# Designing a nanobody against a phage tail completion protein

The target is a tail completion protein, or possibly one domain of it, from an unclassified Caudoviricetes phage. The site of interest spans a helix near its N-terminus and the following loop and strand.

Target sequence: MNERRRLLHQKFLSINRVKAAYFNPTNNVKMVYPCIRYSLVGEAVRFAANGRYITRDRYLVTVIDPDPDSQIYKELEKNPYYSFERMYSADGLCHFTGSIYF

Starting nanobody: QVQLVESGGGLVQAEGSLRLSCLVSGDLFNLVTLGWYRQAPGKQREFVARIALDGKKFYADSVRGRFTISKDNSKKTLYLQMGSLQPEDTAVYYCRLMLDPDYWGQGTQVTVSS

Predicted structure:
């Protein structure tokens, strides 16, 4: 078990209104909403202000919420290592897609 | 491996109170989110409450103000204090260790009579 992924999973579950978090869910998983879906997309290096390297994994993260004013997204947006990419709606669910470096 | 054992269920009159306990074996108790779920006859299992790793507590709307989740880290025990019980609270109550994959207890029956 990847310890940093476990910690990230628990951080998602500390957000109010999140009913579930899913790592790389397969097509046969019955998802419960609102939820956070995430997958590992690579390793990334970030430079600190004084030139030091900080290494974090990059996760694609999607908040899936029937509420277009998602409180989950608003809480996630406060994370300085989160980068919003796009929002779209389908089948009554709002999708807030972005990346988190963790 | 991890085992979760619920206790404290039983028969209680409406407006009564009950306290459920869940003893968690193994080393994960302080490393993951813990929760309570319930399943009434003929219904899907539903969320009741959880306590996140940082100590934040979350409740289903149907139980907010009546139920309190808590834990004792030294006893590795999760609690659900249930007050103002109604017949609609009748269900099997399960504790859950919320990891991917999840671990579940075998459940304890709560029956609320009129």
């Amino acid at each position: 078990m990847n310890e940093r992924r476990r910690l990230l999973h628990q951080k998602f579950l500390s957000i109010n209104r999140v009913k579930a978090a899913y790592f790389n869910p397969t097509n046969n998983v019955k998802m419960v909403y609102p939820c956070i879906r995430y997958s590992l997309v690579g390793e990334a290096v970030r430079f600190a202000a004084n030139g030091r390297y900080i290494t974090r994994d990059r996760y694609l993260v999607t908040v899936i919420d029937p509420d277009p004013d998602s409180q989950i997204y608003k809480e996630l947006e406060k994370n300085p290592y989160y980068s919003f990419e796009r929002m779209y709606s389908a089948d009554g669910l709002c999708h807030f897609t972005g990346s988190i470096y963790f | 491996q991890v085992q979760l054992v619920e206790s404290g269920g039983g028969l209680v009159q409406a407006e009564g109170s009950l306290r459920l306990s869940c003893l968690v074996s193994g080393d994960l108790f302080n490393l993951v989110t813990l929760g309570w779920y319930r399943q009434a006859p003929g219904k899907q299992r539903e969320f009741v409450a959880r306590i996140a790793l940082d100590g934040k507590k979350f409740y289903a709307d149907s139980v907010r103000g009546r139920f309190t989740i808590s834990k004792d880290n030294s006893k590795k025990t999760l609690y659900l204090q249930m007050g103002s019980l109604q017949p609609e609270d009748t269900a099997v109550y399960y504790c859950r260790l919320m990891l991917d994959p999840d671990y579940w207890g075998q459940g304890t029956q709560v029956t609320v009579s009129s």

All structures and outcomes here are inferred from computational predictions, not measured. Each round changes the reference, meaning the best design so far. Changed residues belong to the binder, and their contact partners to the target. Numbering is sequential along each chain, not by an antibody scheme.

## Round 1

Q: The starting nanobody has no reliable pose, so its contacts are unknown. True or false: Val32Ala + Met98Trp, in CDR1 and CDR3, would outperform it in predicted binding.

A: False, it is predicted to underperform. The pose stays uncertain, so no contacts explain why.

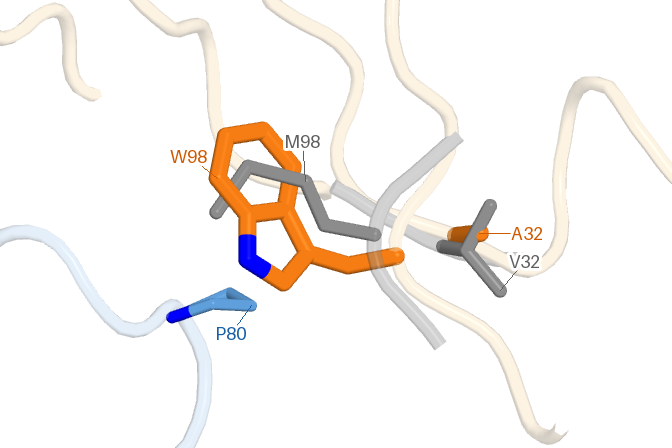
Val32Ala + Met98Trp near target Pro80, with the old binder laid onto the new pose (old side chains gray, new orange, target blue). Only one of the repeated predictions is pictured each time, with dashes for its possible hydrogen bonds; the discussion ignores those that don't recur across predictions.

## Round 2

Q: How does Arg50Leu + Ala52Leu, at CDR2 positions with unknown contacts, affect recognition of the target?

A: Predicted recognition suffers. CDR2 becomes more hydrophobic, but without a dependable pose the cause is unclear.

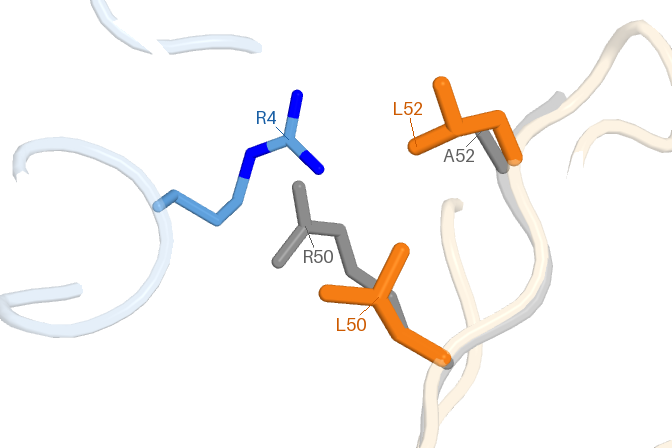
Arg50Leu + Ala52Leu near target Arg4, with the old binder laid onto the new pose.

## Round 3

Q: Binder Phe58 (CDR2) and Leu99 (CDR3) also lack known partners. Does Phe58Gln + Leu99Glu bind less well than the reference?

A: Yes, less well, by prediction. Again no trustworthy pose offers an explanation.

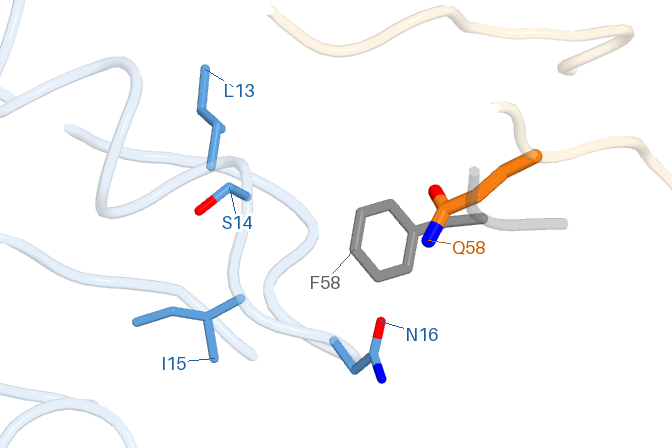
Phe58Gln beside target Leu13 through Asn16.

## Round 4

Q: Good or bad for binding: Arg50Lys + Phe58Tyr, at CDR2 positions with no established contacts?

A: Good, the prediction says, and this becomes the reference. A credible pose appears: Lys50 hydrogen-bonds to the backbone of target Leu13, Ile15 and Val18, while Tyr58 rests against Asn16, Arg17 and Lys19. Lysine's compact charged tip may suit the carbonyls at the helix end, though neither change is tested alone.

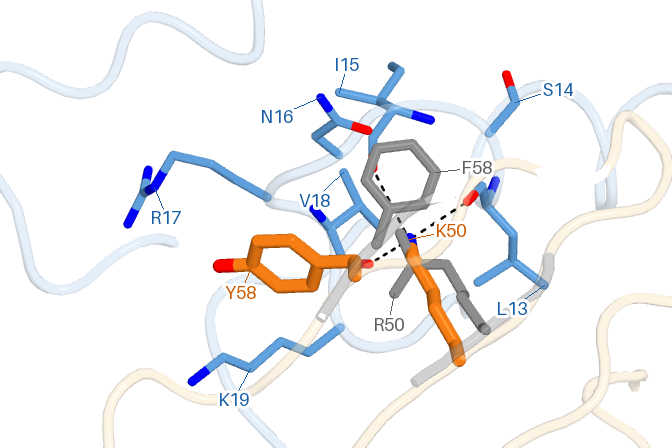
Arg50Lys + Phe58Tyr beside target Leu13 through Lys19.

## Round 5

Q: Binder Tyr58 lies on that loop. In CDR3, Asp100 hydrogen-bonds through its backbone to target Arg5, and touches Phe23 while bonding to that residue's backbone. What happens to binding with Tyr58Phe + Asp100Val?

A: Predicted binding deteriorates sharply, and the pose becomes unreliable. Both changes remove polar groups, and either loss could be responsible.

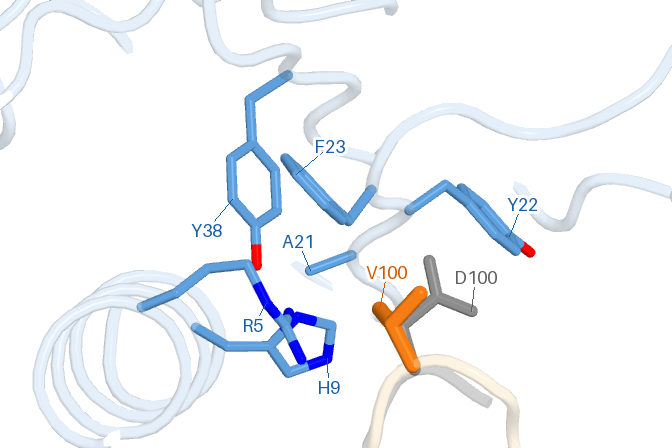
Asp100Val near target Arg5, His9 and Phe23.

## Round 6

Q: In CDR1, Thr33 hydrogen-bonds to target Gln10 through both backbone and side chain, and touches Leu13. Is Thr33Glu going to bind worse?

A: Yes, far worse in the model, with no convincing pose. A long, charged side chain probably cannot fit where small threonine meets the helix.

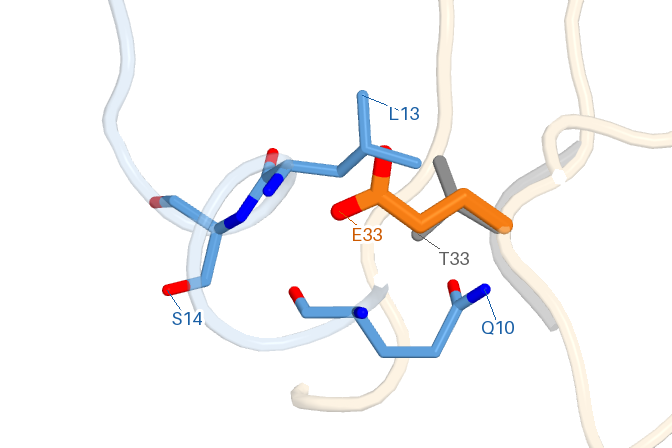
Thr33Glu, laid onto the earlier pose, near target Gln10, Leu13 and Ser14.

## Round 7

Q: Binder Leu99 touches target Met1 and Arg6, and Asp100 engages Arg5 and Phe23. True or false: Leu99Val + Asp100Glu would outperform the reference.

A: True, it is predicted to, and both changes are kept. The partners stay the same, although Glu100 lacks the bond to Phe23's backbone. The contacts do not explain the gain.

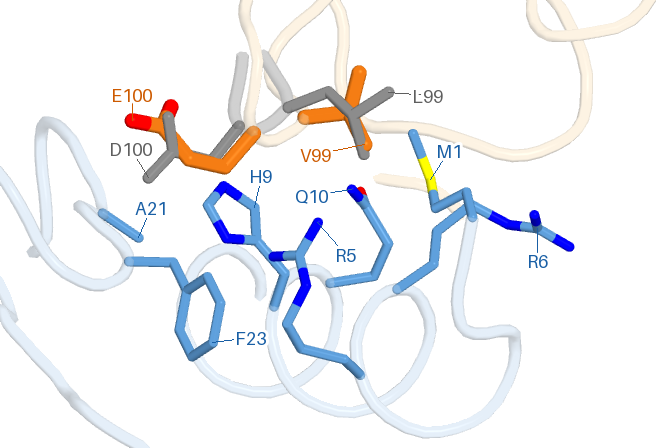
Leu99Val + Asp100Glu near target Met1, Arg5, Arg6 and Phe23.

## Round 8

Q: Binder Leu28 (CDR1) makes no consistent contact, while Tyr58 meets target Asn16, Arg17 and Lys19. How does Leu28Lys + Tyr58Phe affect recognition?

A: Modelled recognition suffers greatly, leaving no clear pose. Suspicion falls on Tyr58Phe again, but Lys28 might instead disturb the shape of CDR1.

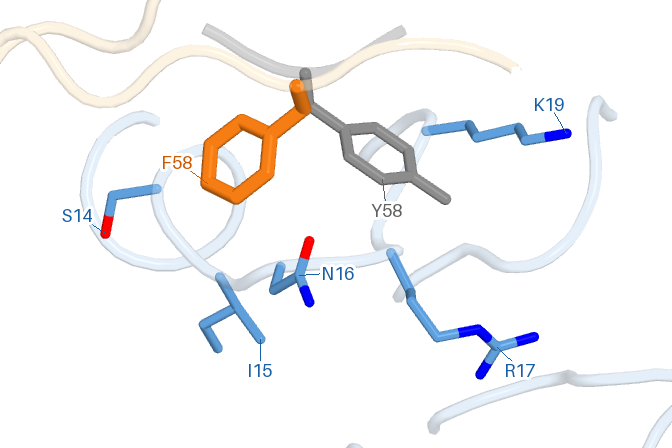
Tyr58Phe near target Asn16, Arg17 and Lys19.

## Round 9

Q: In CDR2, Lys50 bonds to the backbone of target Leu13, Ile15, Asn16 and Val18, and Lys56 only grazes Asn16. Does Lys50Ser + Lys56Ser bind less well than the reference?

A: Yes, much less well by prediction, and its placement is uncertain. Serine is probably too short to replace Lys50's bonds, though the second change may contribute.

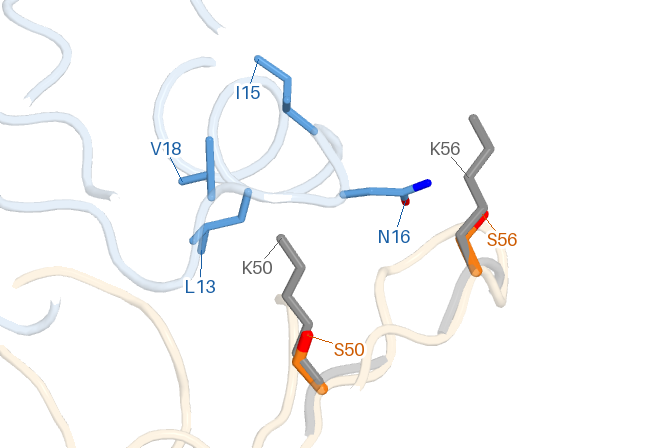
Lys50Ser + Lys56Ser, laid onto the earlier pose, near target Leu13, Ile15, Asn16 and Val18.

## Round 10

Q: Binder Tyr58 still lies on the target loop, and Val99 touches Met1 and Arg6. Good or bad for binding: Tyr58Phe + Val99Asp?

A: Good, as computed, and both carry forward. Asp99 forms a salt bridge with target Arg6, and Phe58 settles against Ser14 and Asn16. Elsewhere, binder Glu100 pairs with Arg5, Ala52 meets Ser14 and Arg96 bonds to Lys19's backbone, while binder Thr33, Tyr37 and Phe47 give up contacts. Since Tyr58Phe lost in other company, charge pairing is the likelier cause, though unproven.

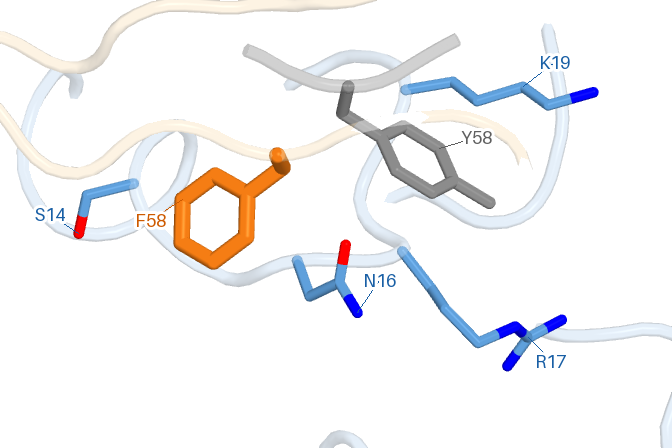
Tyr58Phe near target Ser14, Asn16, Arg17 and Lys19.

## Round 11

Q: Binder Val32 touches target Gln10, and Glu100 pairs with Arg5 and leans on His9. What happens to binding with Val32His + Glu100His?

A: Binding is expected to deteriorate severely, and the pose is no longer dependable. Losing the negative charge, crowding Gln10 with a ring, or both could explain it.

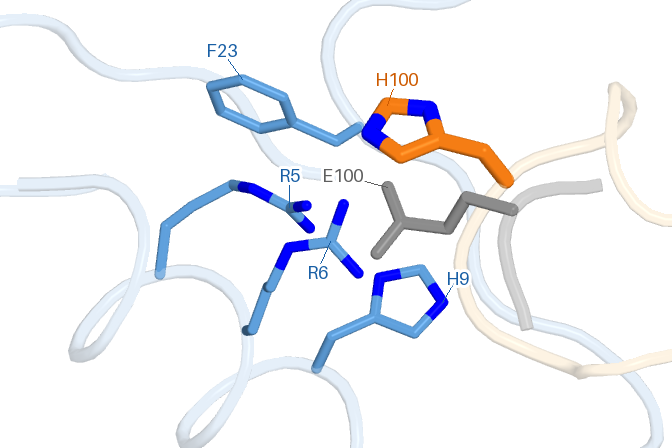
Glu100His near target Arg5, Arg6, His9 and Phe23.

## Round 12

Q: In CDR3, Arg96 hydrogen-bonds to the backbone of target Lys19. Is Arg96Met going to bind worse?

A: Yes, predicted binding is worse. Methionine cannot donate that bond and finds no lasting partner. Binder Thr33, Tyr37 and Phe47 regain contacts, but Glu100 loses Arg5 and His9, and Lys50 loses Ile15. Arg96 may therefore steady the wider interface.

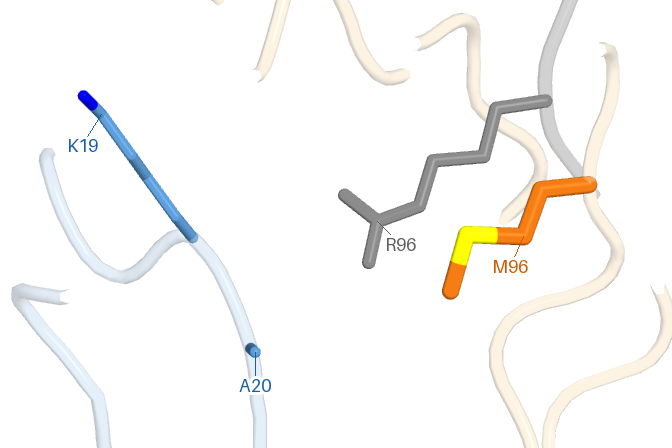
Arg96Met near target Lys19 and Ala20.

## Round 13

Q: In CDR2, Leu53 rests against target Gln10. True or false: Leu53Ile would outperform the reference.

A: True, according to the prediction, and it becomes the reference. Ile53 touches the same Gln10, so the contacts give no explanation. Its different branching may simply fit better.

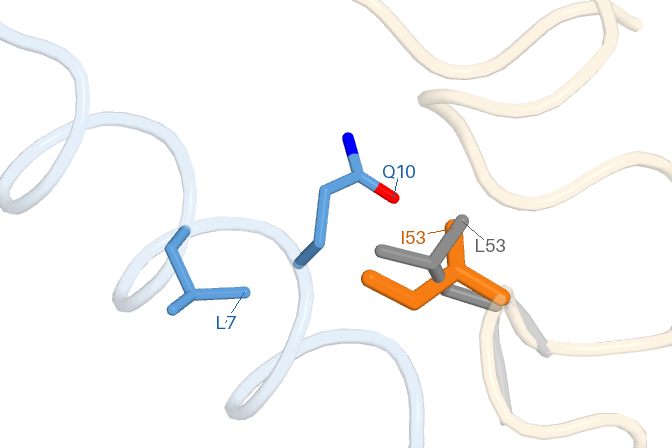
Leu53Ile near target Leu7 and Gln10.

## Round 14

Q: Binder Arg96 holds target Lys19's backbone, while Met98 touches Leu13 and bonds through its own backbone to Gln10. How does Arg96Gln + Met98Phe affect recognition?

A: Predicted recognition suffers badly. Phe98 keeps methionine's contacts, but Gln96 disengages and Lys50 loses its bond to Ile15, despite new packing elsewhere. The resemblance to round 12 points toward the missing arginine, without clearing Phe98.

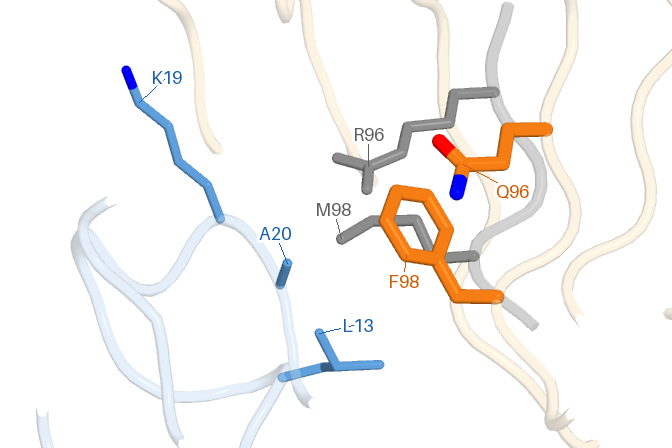
Arg96Gln + Met98Phe near target Leu13, Lys19 and Ala20.

## Round 15

Q: Binder Phe58 covers target Ser14 and Asn16, and Glu100 now pairs with both Arg5 and Arg6 beside His9. Does Phe58Gln + Glu100Ser bind less well than the reference?

A: Yes, far less well in the model. The pose shifts, with Gln58 bonding to the backbone of Ile15 and Arg17, and Ser100 to Arg5. These neutral bonds probably cannot replace the salt bridges and ring packing. Binder Lys50, Ala52 and Arg96 also lose contacts.

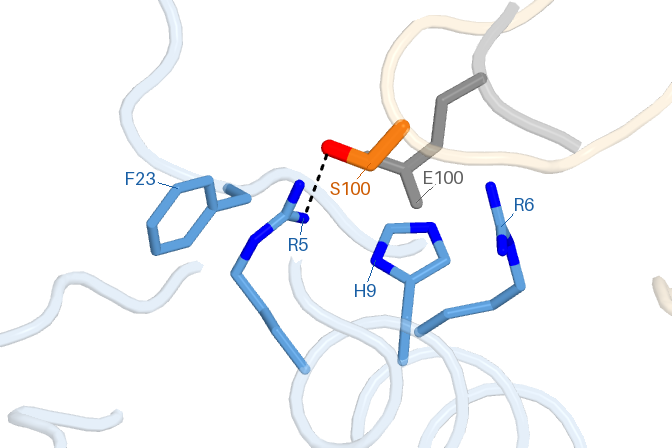
Glu100Ser near target Arg5, Arg6, His9 and Phe23.

## Round 16

Q: Binder Phe58 touches target Ser14 and Asn16, and Arg96 bonds to Lys19's backbone. Good or bad for binding: Phe58Met + Arg96Asp?

A: Very bad, by prediction. The binder moves, placing Met58 against Asn16, Arg17 and Lys19. Asp96 has no stable partner, and Glu100 loses its bridge to Arg5. Removing Arg96 is again a plausible cause, though Met58 may share the blame.

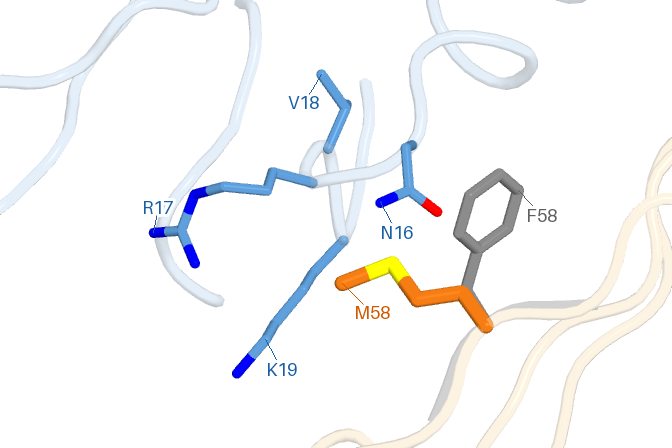
Phe58Met near target Asn16 through Lys19, with the old binder laid onto the new pose.

## Round 17

Q: Binder Phe58 sits on target Ser14 and Asn16, and Asp99 pairs with Arg6. What happens to binding with Phe58Tyr + Asp99Asn?

A: Computed binding deteriorates. Tyr58 keeps the packing and adds a bond to Ser14's backbone, but Asn99 makes no persistent contact and Ile53 leaves Gln10. The lost salt bridge probably outweighs the new bond.

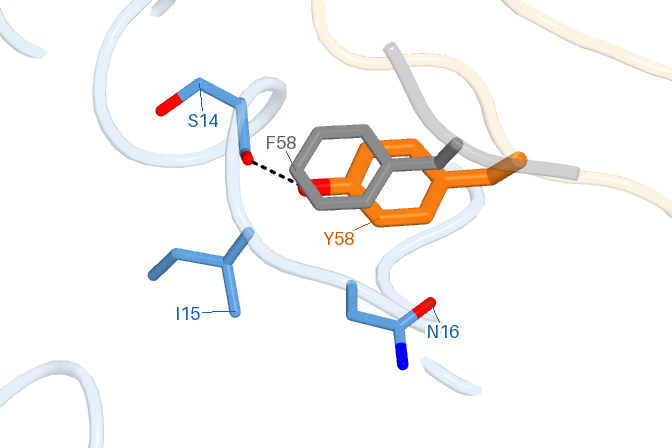
Phe58Tyr near target Ser14, Ile15 and Asn16.

## Round 18

Q: Binder Gly55 (CDR2) has no regular partner, and Met98 contacts target Gln10 and Leu13. Is Gly55Asp + Met98Tyr going to bind worse?

A: No, it is predicted to bind better, and both are kept. Tyr98 preserves methionine's contacts, Asp55 stays unengaged, and binder Phe58 additionally reaches Ile15. A ring against Leu13 or extra negative charge near a basic site might help, but the two changes are not separated.

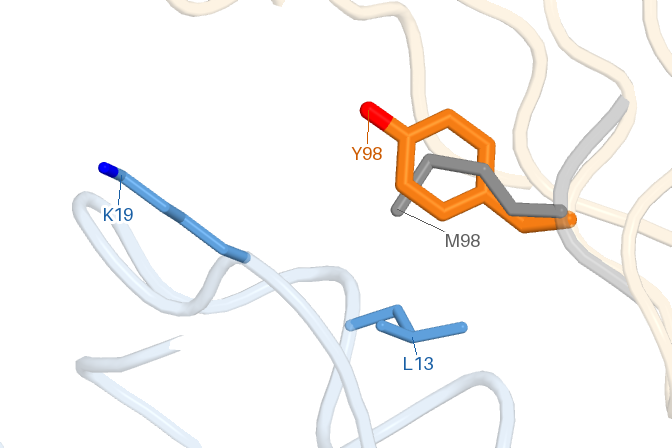
Met98Tyr near target Leu13 and Lys19.

## What this target wants

The best design is that of round 18, with a confidently modelled interface and far better predicted binding than the start. It carries Arg50Lys + Leu53Ile + Gly55Asp + Met98Tyr + Leu99Asp + Asp100Glu, with position 58 back at phenylalanine.

Final sequence: QVQLVESGGGLVQAEGSLRLSCLVSGDLFNLVTLGWYRQAPGKQREFVAKIAIDDKKFYADSVRGRFTISKDNSKKTLYLQMGSLQPEDTAVYYCRLYDEPDYWGQGTQVTVSS

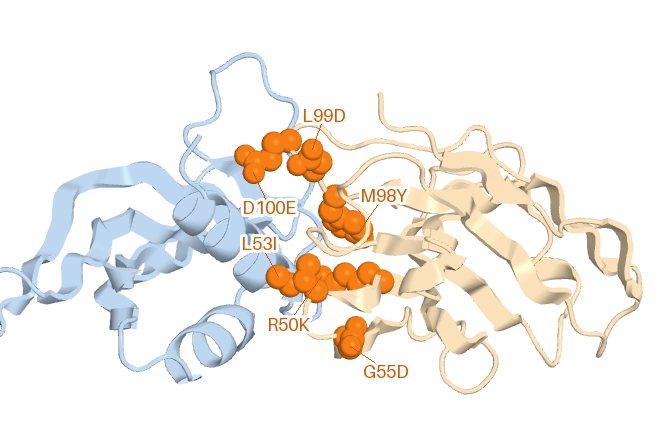
The final complex, target pale blue and binder pale orange, with side chains that differ from the start as orange spheres.

The predictions favor acidic side chains at binder positions 99 and 100, facing target Arg5 and Arg6. They also favor long, positive donors for the target's backbone: Lys50 for Leu13, Ile15 and Val18, and Arg96 for Lys19.

Around target Gln10, the preferred design has a small, hydrogen-bonding Thr33 with branched, hydrophobic Val32 and Ile53. Binder Ala52 meets Ser14, Tyr98 lies against Leu13, and an aromatic ring at 58 covers Ser14 through Asn16.

The predictions argue most directly against glutamate at binder position 33 and methionine at 96. Paired changes also suggest avoiding other replacements of Arg96, a shortened Lys50, a non-aromatic residue at 58, or loss of the negative charge at 99 or 100.